Side-chain choices in a minibinder against a putative archaeal HTH-type transcriptional regulator

Target sequence: MDTTIDVAIKLEELFGQELIKPVEILEPAAPVSREGGRIDDKVLSHLADIGFDVFPTAQSPFNAITQKEDLVVLTGVGKFSSTMLKKARLMSSLSIVTKTFSAVIVDGESKVERVEETAVIESRELERIGKTSEFADLMSEKQDK

Starting binder, 92 residues: GKLKIIINFEPDPKKLSDRQFQLVSIILKLVRSVVRNLVKKIADMEKKGESDDEIKKVVDTYEKLMEMLSPLFNSDPFGNGVTFDFKFEYIN

A model of the two together, with the target as the first chain:
């Protein structure tokens, strides 16, 4: 039984053409819009400043989805703690099944560089980053360890 | 076996702002990736002769993981006016 073909047909029927539009940068030269939402967190604001589109959330194991072109990162912000480690493992599981990336930005010193597939990045490491490509390189470096 | 996918999405996509549409497009790409991964996982489990109960547990696990995305539709740029629900059913 070919379940892959059945699934593909059903998805196209349910979503319609307008939902299938590719994800593009609609305002490639513009900064993050203040009308699109508020970014109260200093770390998330910095990610927006270096070029990410940031979509905050209040009630997930992560604090935002951050996105630049095809790079999609489940993004957590917090203190290094046992609670943060539990959230990082959930974020890792989600990123694996969705084929996205996962990172937590921690305040202060981190005792680990990764939790499963979730990169652990210190806020001071983030402060040295000015471009989205530099963030992607740092995240990949942490995940290779 | 077959994987049946039921998805409910409101509001009408024609009424979304560009930023709302961007987030929706991201989420739909994630859903597509999850569905492809799950179908492959089920096929591999069937080839190994794993039971329908074990396959249903995997389907339930993937569904629960995807439920972690639902709060995005209660946050900026959507606020509280979006419904996005889905369900996976394994049919043997």

The site on this putative helix-turn-helix regulator is largely hydrophobic. Binder helix 1 crosses a target strand patch around F55 and I65, with D53 and Q67 as polar partners. Helix 2 lies against the target helix bearing L90, L94 and V97, and strand 1 approaches target L11 and F15. All structures and changes in binding here come from computation, with nothing measured. Each round makes substitutions in the incumbent, the best binder so far, and is compared with it.

Round 1 combines L3Y, V39I, L69M and L72V, and is predicted to be severely damaging. No reliable pose emerges. Binder L69 had rested on target L94, and L72 on target T57 and I65, so a flexible methionine and a shorter valine may fit poorly, though the four changes cannot be separated.

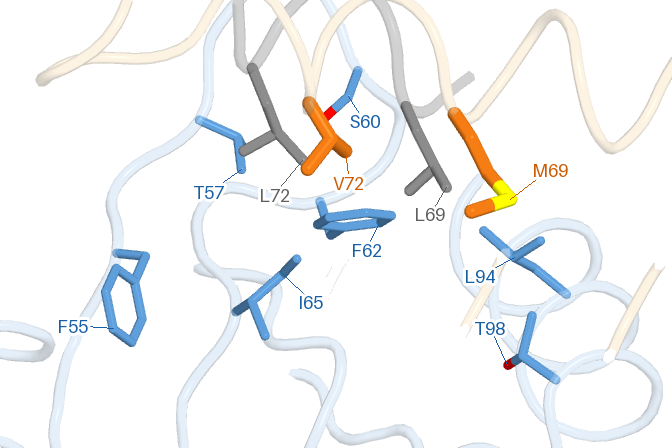
L72V and L69M near target T57, I65 and L94, with old side chains gray, new ones orange and target residues blue. Only one of the repeated predictions is pictured each time, with dashes for its possible hydrogen bonds; some don't hold up in repeat predictions, and the text doesn't count them.

Round 2, with R19L, V24T and D76A, is computed to be highly unfavorable and cannot be placed with confidence. Binder R19 had covered target F55 and hydrogen bonded to the backbone of target V54. Leucine cannot make that side-chain bond, making it a plausible culprit.

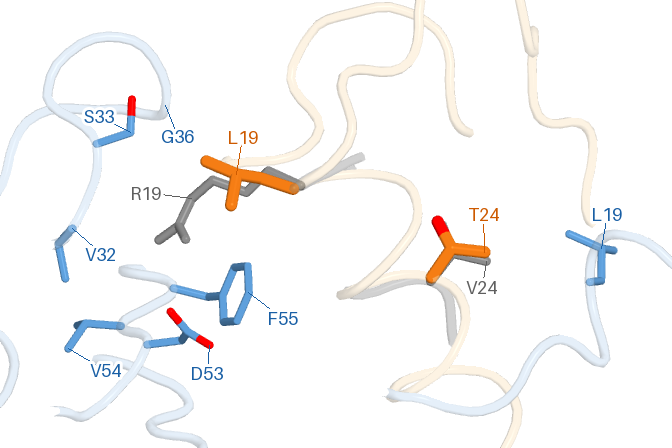
R19L and V24T with target L19, D53, V54 and F55.

Round 3 introduces K2E and M68I, and the pair outperforms in silico. Binder M68 had touched target P61, L90 and L94, with a backbone hydrogen bond to target S60. In a shifted pose, I68 sits against target P61, F62 and L94, and binder L65 also reaches L94. A compact branched side chain may suit this hydrophobic spot, although E2, with no lasting contact, could contribute. Both are carried forward.

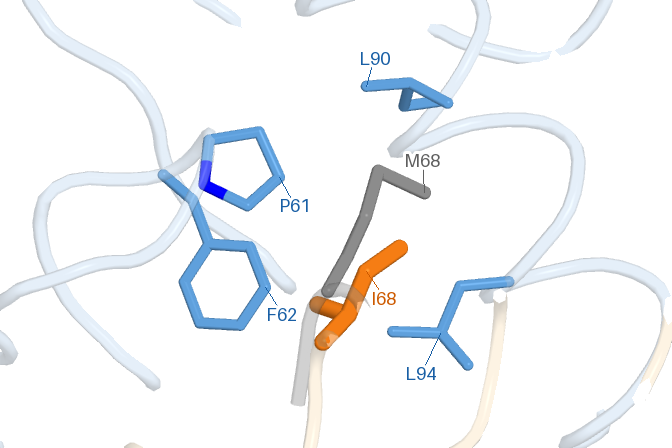
M68I among target P61, F62, L90 and L94.

In round 4, D18K, I26S and S75K underperform badly in silico, leaving no trustworthy pose. Positions 18 and 75 had little or no contact, whereas binder I26 lay on target F55 and Q67. A small polar serine would probably leave that surface poorly covered.

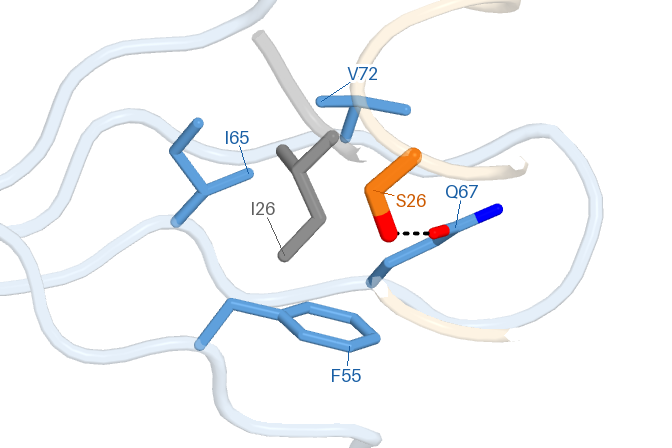
I26S beside target F55, I65, Q67 and V72.

Round 5 tries I5T, S33N and N37S, which together are predicted to be very damaging. Binder N33 gains a hydrogen bond to the backbone of target T98, but S37 only grazes target V97, T5 makes no lasting contact, and binder L65 slips off target S93 and L94. A new hydrogen bond does not guarantee a better design.

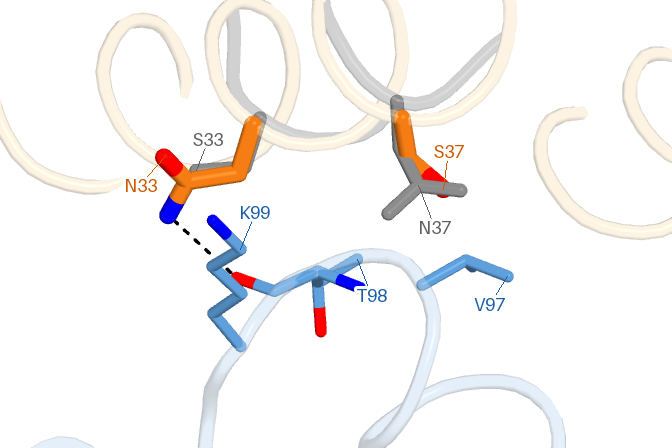
S33N and N37S near target V97, T98 and K99.

Round 6 is P13E alone, and it is computed to be favorable. The proline had brushed target V23, while the glutamate rests against target K21 in a shifted pose. An acid beside a lysine is chemically reasonable, though no salt bridge appears, and freeing the loop from proline could also matter. E13 joins the incumbent.

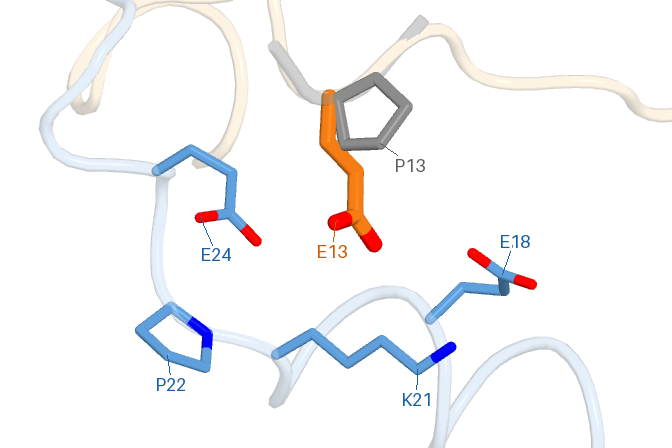
P13E near target E18, K21, P22 and E24.

Round 7 makes the single substitution I26M, predicted to be strongly damaging. Methionine keeps target F55 and Q67 and adds target I65. However, the pose moves: binder Q22 loses its hydrogen bond to target D53 and binder R32 its salt bridge to target E12, even as binder R19 pairs with D53. With the serine result, this suggests that the position needs isoleucine's shape as well as its hydrophobicity.

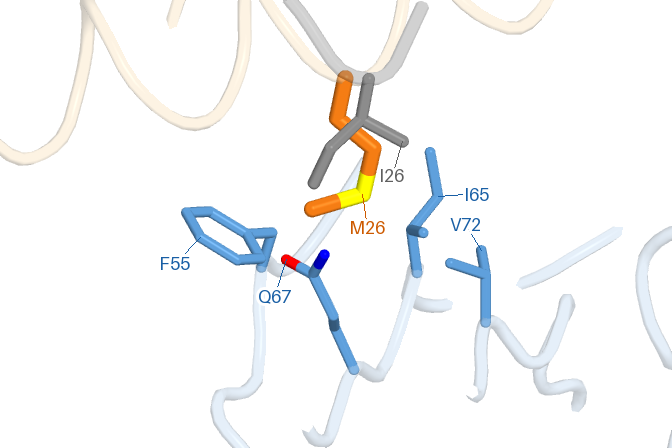
I26M against target F55, I65, Q67 and V72.

Round 8 brings P11R, K14P, K15G and R32L, and underperforms by a wide margin in silico. Binder position 32 trades its salt bridge with target E12 for contact with target L11, and binder L28 leaves target L19. Proline and glycine side by side may also reshape the loop, so the cause stays uncertain.

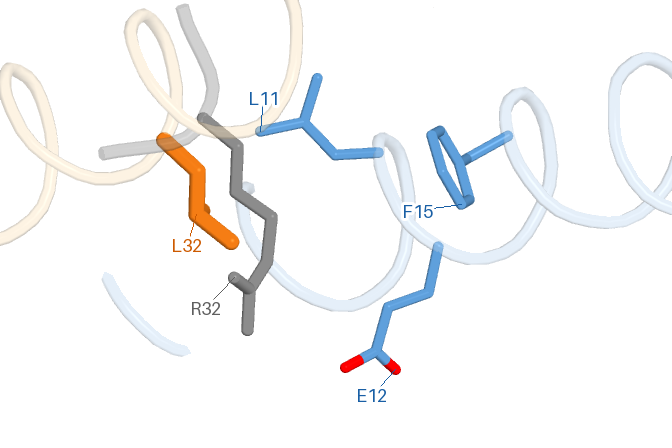
R32L near target L11, E12 and F15.

For round 9, K14Y with L65H is computed to be very unfavorable, with no dependable pose. Binder K14 had no lasting contact, but L65 nestled against target S93, L94 and V97. A polar ring in that mostly nonpolar setting is the likelier problem.

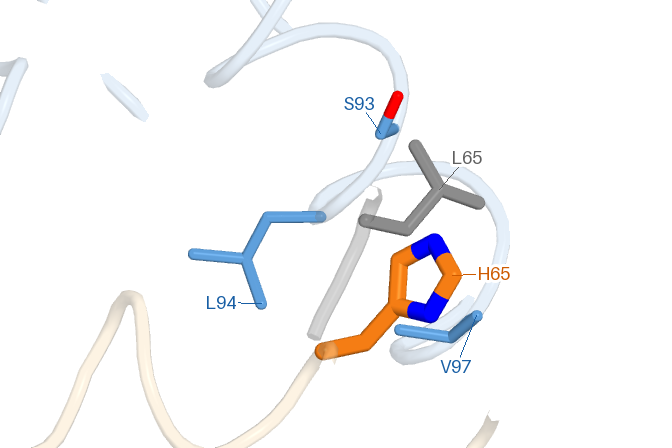
L65H facing target S93, L94 and V97.

Round 10 combines P11V, L23F and N37S, and is predicted to be advantageous. Binder L23 had touched target F55, and the larger phenylalanine spans both F55 and I65. Binder R19 forms a salt bridge with target D53, while R32 loses its own with target E12. V11 stays off the target and S37 just skims target V97, so better coverage of the strand patch is an appealing but unisolated explanation. All three are kept.

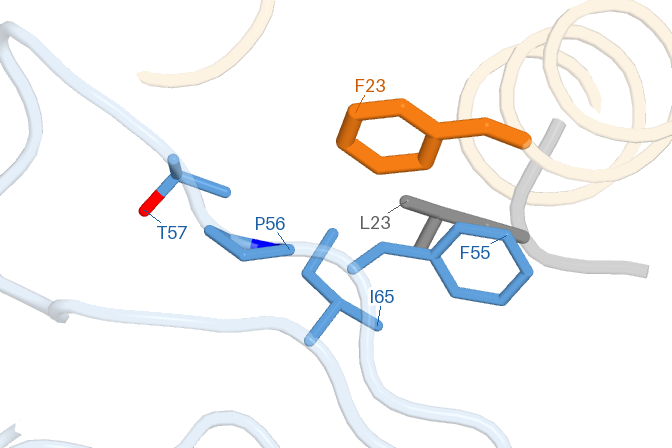
L23F beside target F55, P56, T57 and I65.

Round 11, carrying F9V, Q22K, S33N and M66Q, underperforms in silico. At binder position 22, lysine replaces the hydrogen bond to target D53 with a salt bridge and also bonds to target Q67. N33 again finds the target T98 backbone, and positions 9 and 66 stay clear. Meanwhile binder L65 loses target L94 and I68 loses target F62, which may outweigh the polar gains.

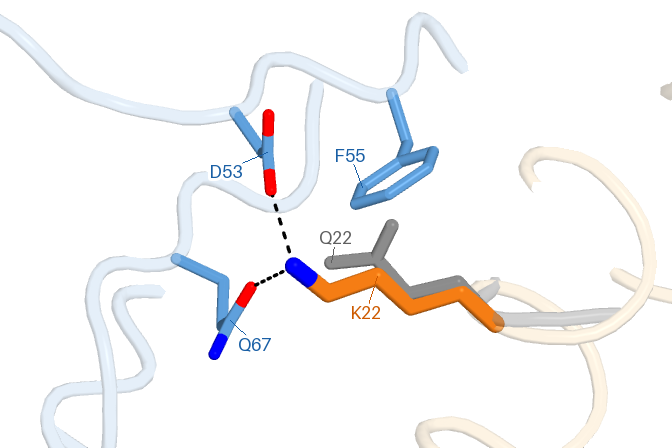
Q22K with target D53, F55 and Q67.

Round 12 tests F9T, I27L, S33N and P71N, a set computed to be favorable. Binder N33 keeps serine's contact with target T98 and adds the backbone hydrogen bond. T9 has no lasting contact, and L27 and N71 only brush target I65 and Q59, respectively. Binder I68 gains target L90, and K29 gains target L19. Unlike in the earlier S33N rounds, helix 2 loses no packing, which may explain the difference. All four enter the incumbent.

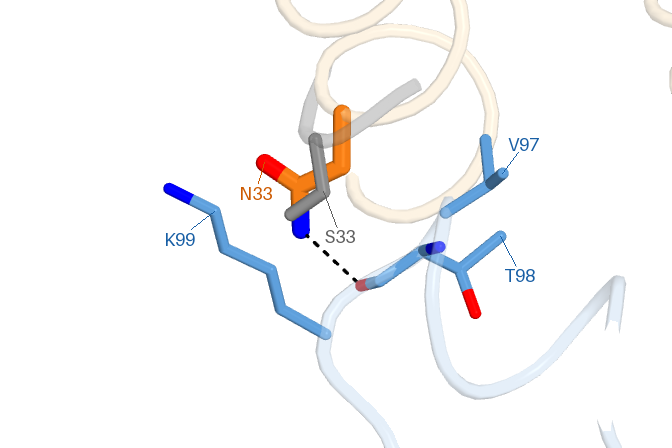
S33N alongside target V97, T98 and K99.

In round 13, V39I and G81A are predicted to be tolerated, with no real gain. Binder I39 picks up target I9, A81 stays away from the target, and binder K29 lets go of target L19. The incumbent stands.

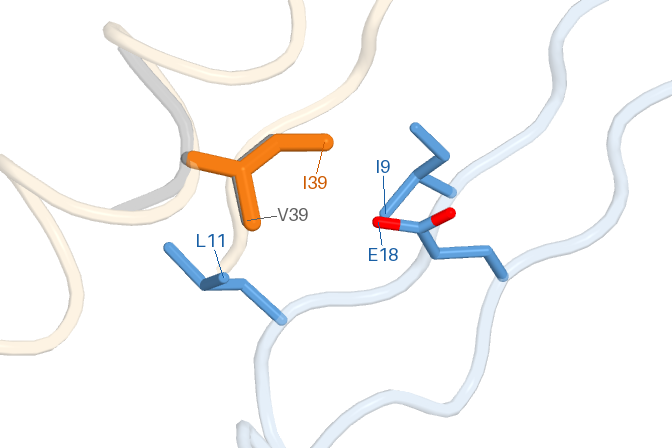
V39I near target I9, L11 and E18.

Round 14 makes N8W, L65A and L72Q, and is computed to be unfavorable. The binder adopts a different pose, with W8 off the target. A65 scarcely reaches target L94 and V97, and Q72 gives up target F62 while hydrogen bonding to the backbone of target A58. Losing the two leucines' nonpolar bulk probably costs more than that bond returns.

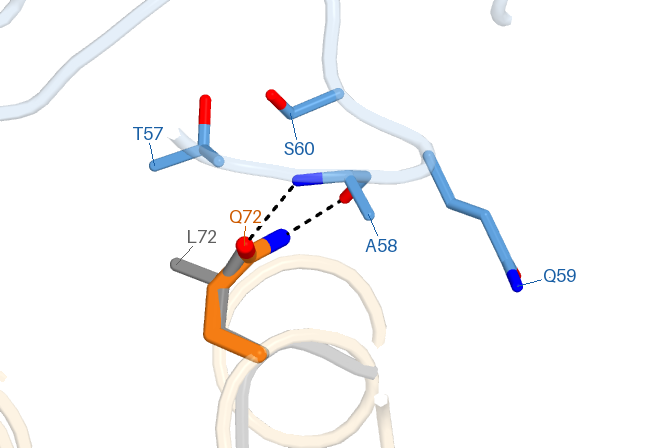
L72Q near target T57, A58, Q59 and S60.

Round 15 applies I5L, E13P, R32G and V35T, predicted to be heavily damaging. Binder position 5 loses target T3, position 32 loses target F15, and T35 only grazes T3. Binder I68 also leaves target F62. Restoring proline reverses an earlier gain, and glycine may loosen helix 1, so several causes are possible.

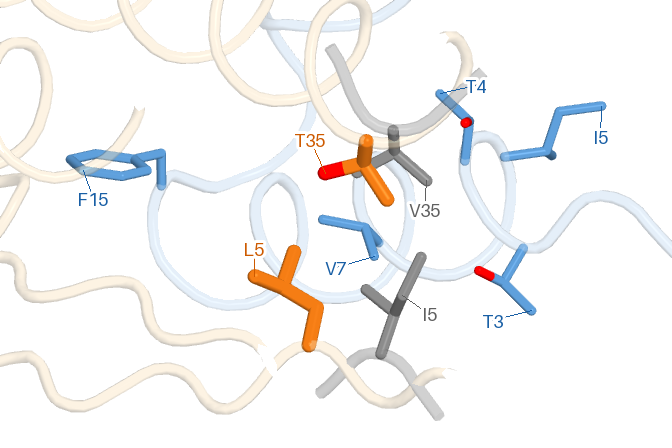
I5L and V35T near target T3, T4, I5, V7 and F15.

With T9A, Q20F, K29W and Y62V, round 16 underperforms severely in silico and yields no convincing pose. Binder K29 had leaned on target L19, and Y62 on target V97. Tryptophan may crowd the first spot or valine underfill the second, but neither is tested alone.

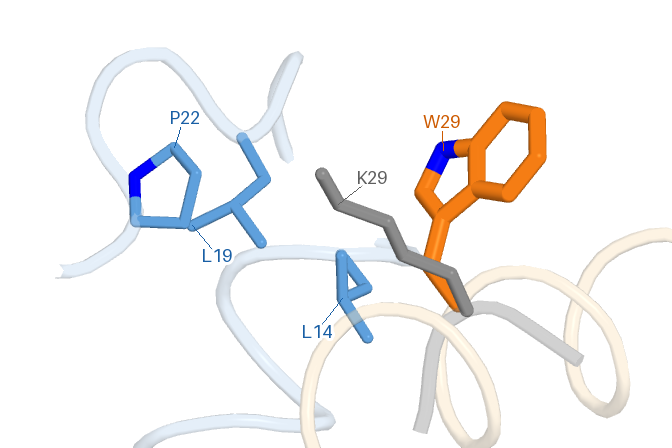
K29W near target L14, L19 and P22.

Round 17 introduces K4I, N8E and Y62H, and is computed to be neutral. Binder positions 4 and 8 remain off the target, H62 has only slight contact with target V97, and binder K29 loses target L19. Tyrosine at 62 thus appears replaceable, and the incumbent is retained.

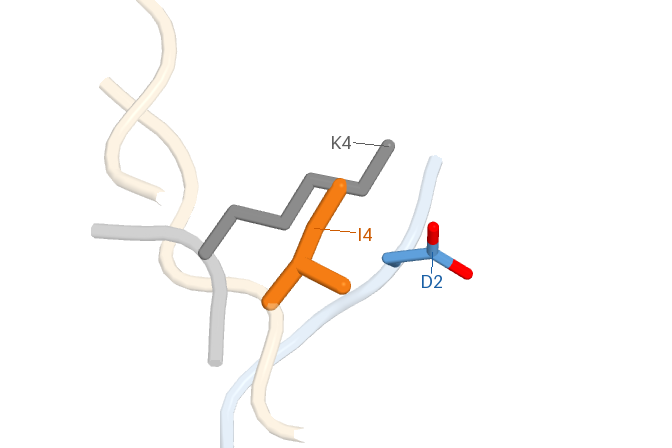
K4I near target D2.

The best design is the round 12 binder, which far outperforms the start in silico and has a confidently predicted interface. It carries K2E, F9T, P11V, P13E, L23F, I27L, S33N, N37S, M68I and P71N.

Final sequence: GELKIIINTEVDEKKLSDRQFQFVSILLKLVRNVVRSLVKKIADMEKKGESDDEIKKVVDTYEKLMEILSNLFNSDPFGNGVTFDFKFEYIN

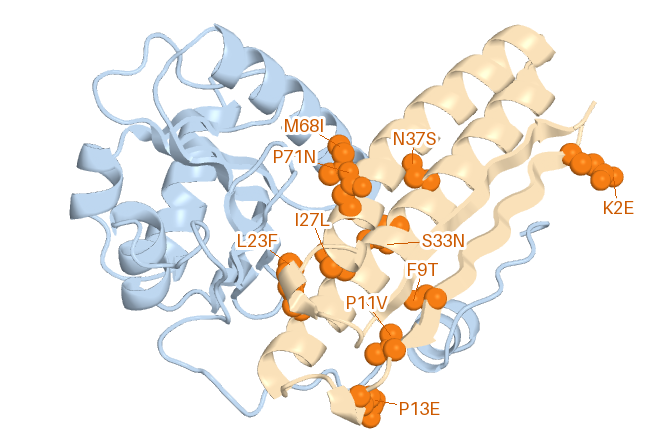
The final complex, with the target pale blue, the binder pale orange and side chains that differ from the start as orange spheres.

The predictions favor a binder that covers two hydrophobic patches together. Over target F55 and I65, they favor an aromatic at binder position 23 and isoleucine at 26, flanked by R19 and Q22, which supply polar bonds to target D53, V54 and Q67. Over target F62, L90, L94 and V97, they favor full-sized aliphatic side chains: binder L65, I68, L69 and L72. At the edges, glutamate beats proline at binder position 13, and N33 can bond to the target T98 backbone, though its value depends on the accompanying changes.

The models argue against methionine at binder position 26 and, less directly, against small or polar residues at 26, 65 and 72, or stripping the arginines from 19 and 32. Only P13E and I26M are isolated, so the other preferences are inferences from combinations. Above all, the predictions discourage buying a new polar bond at the cost of helix 2 packing.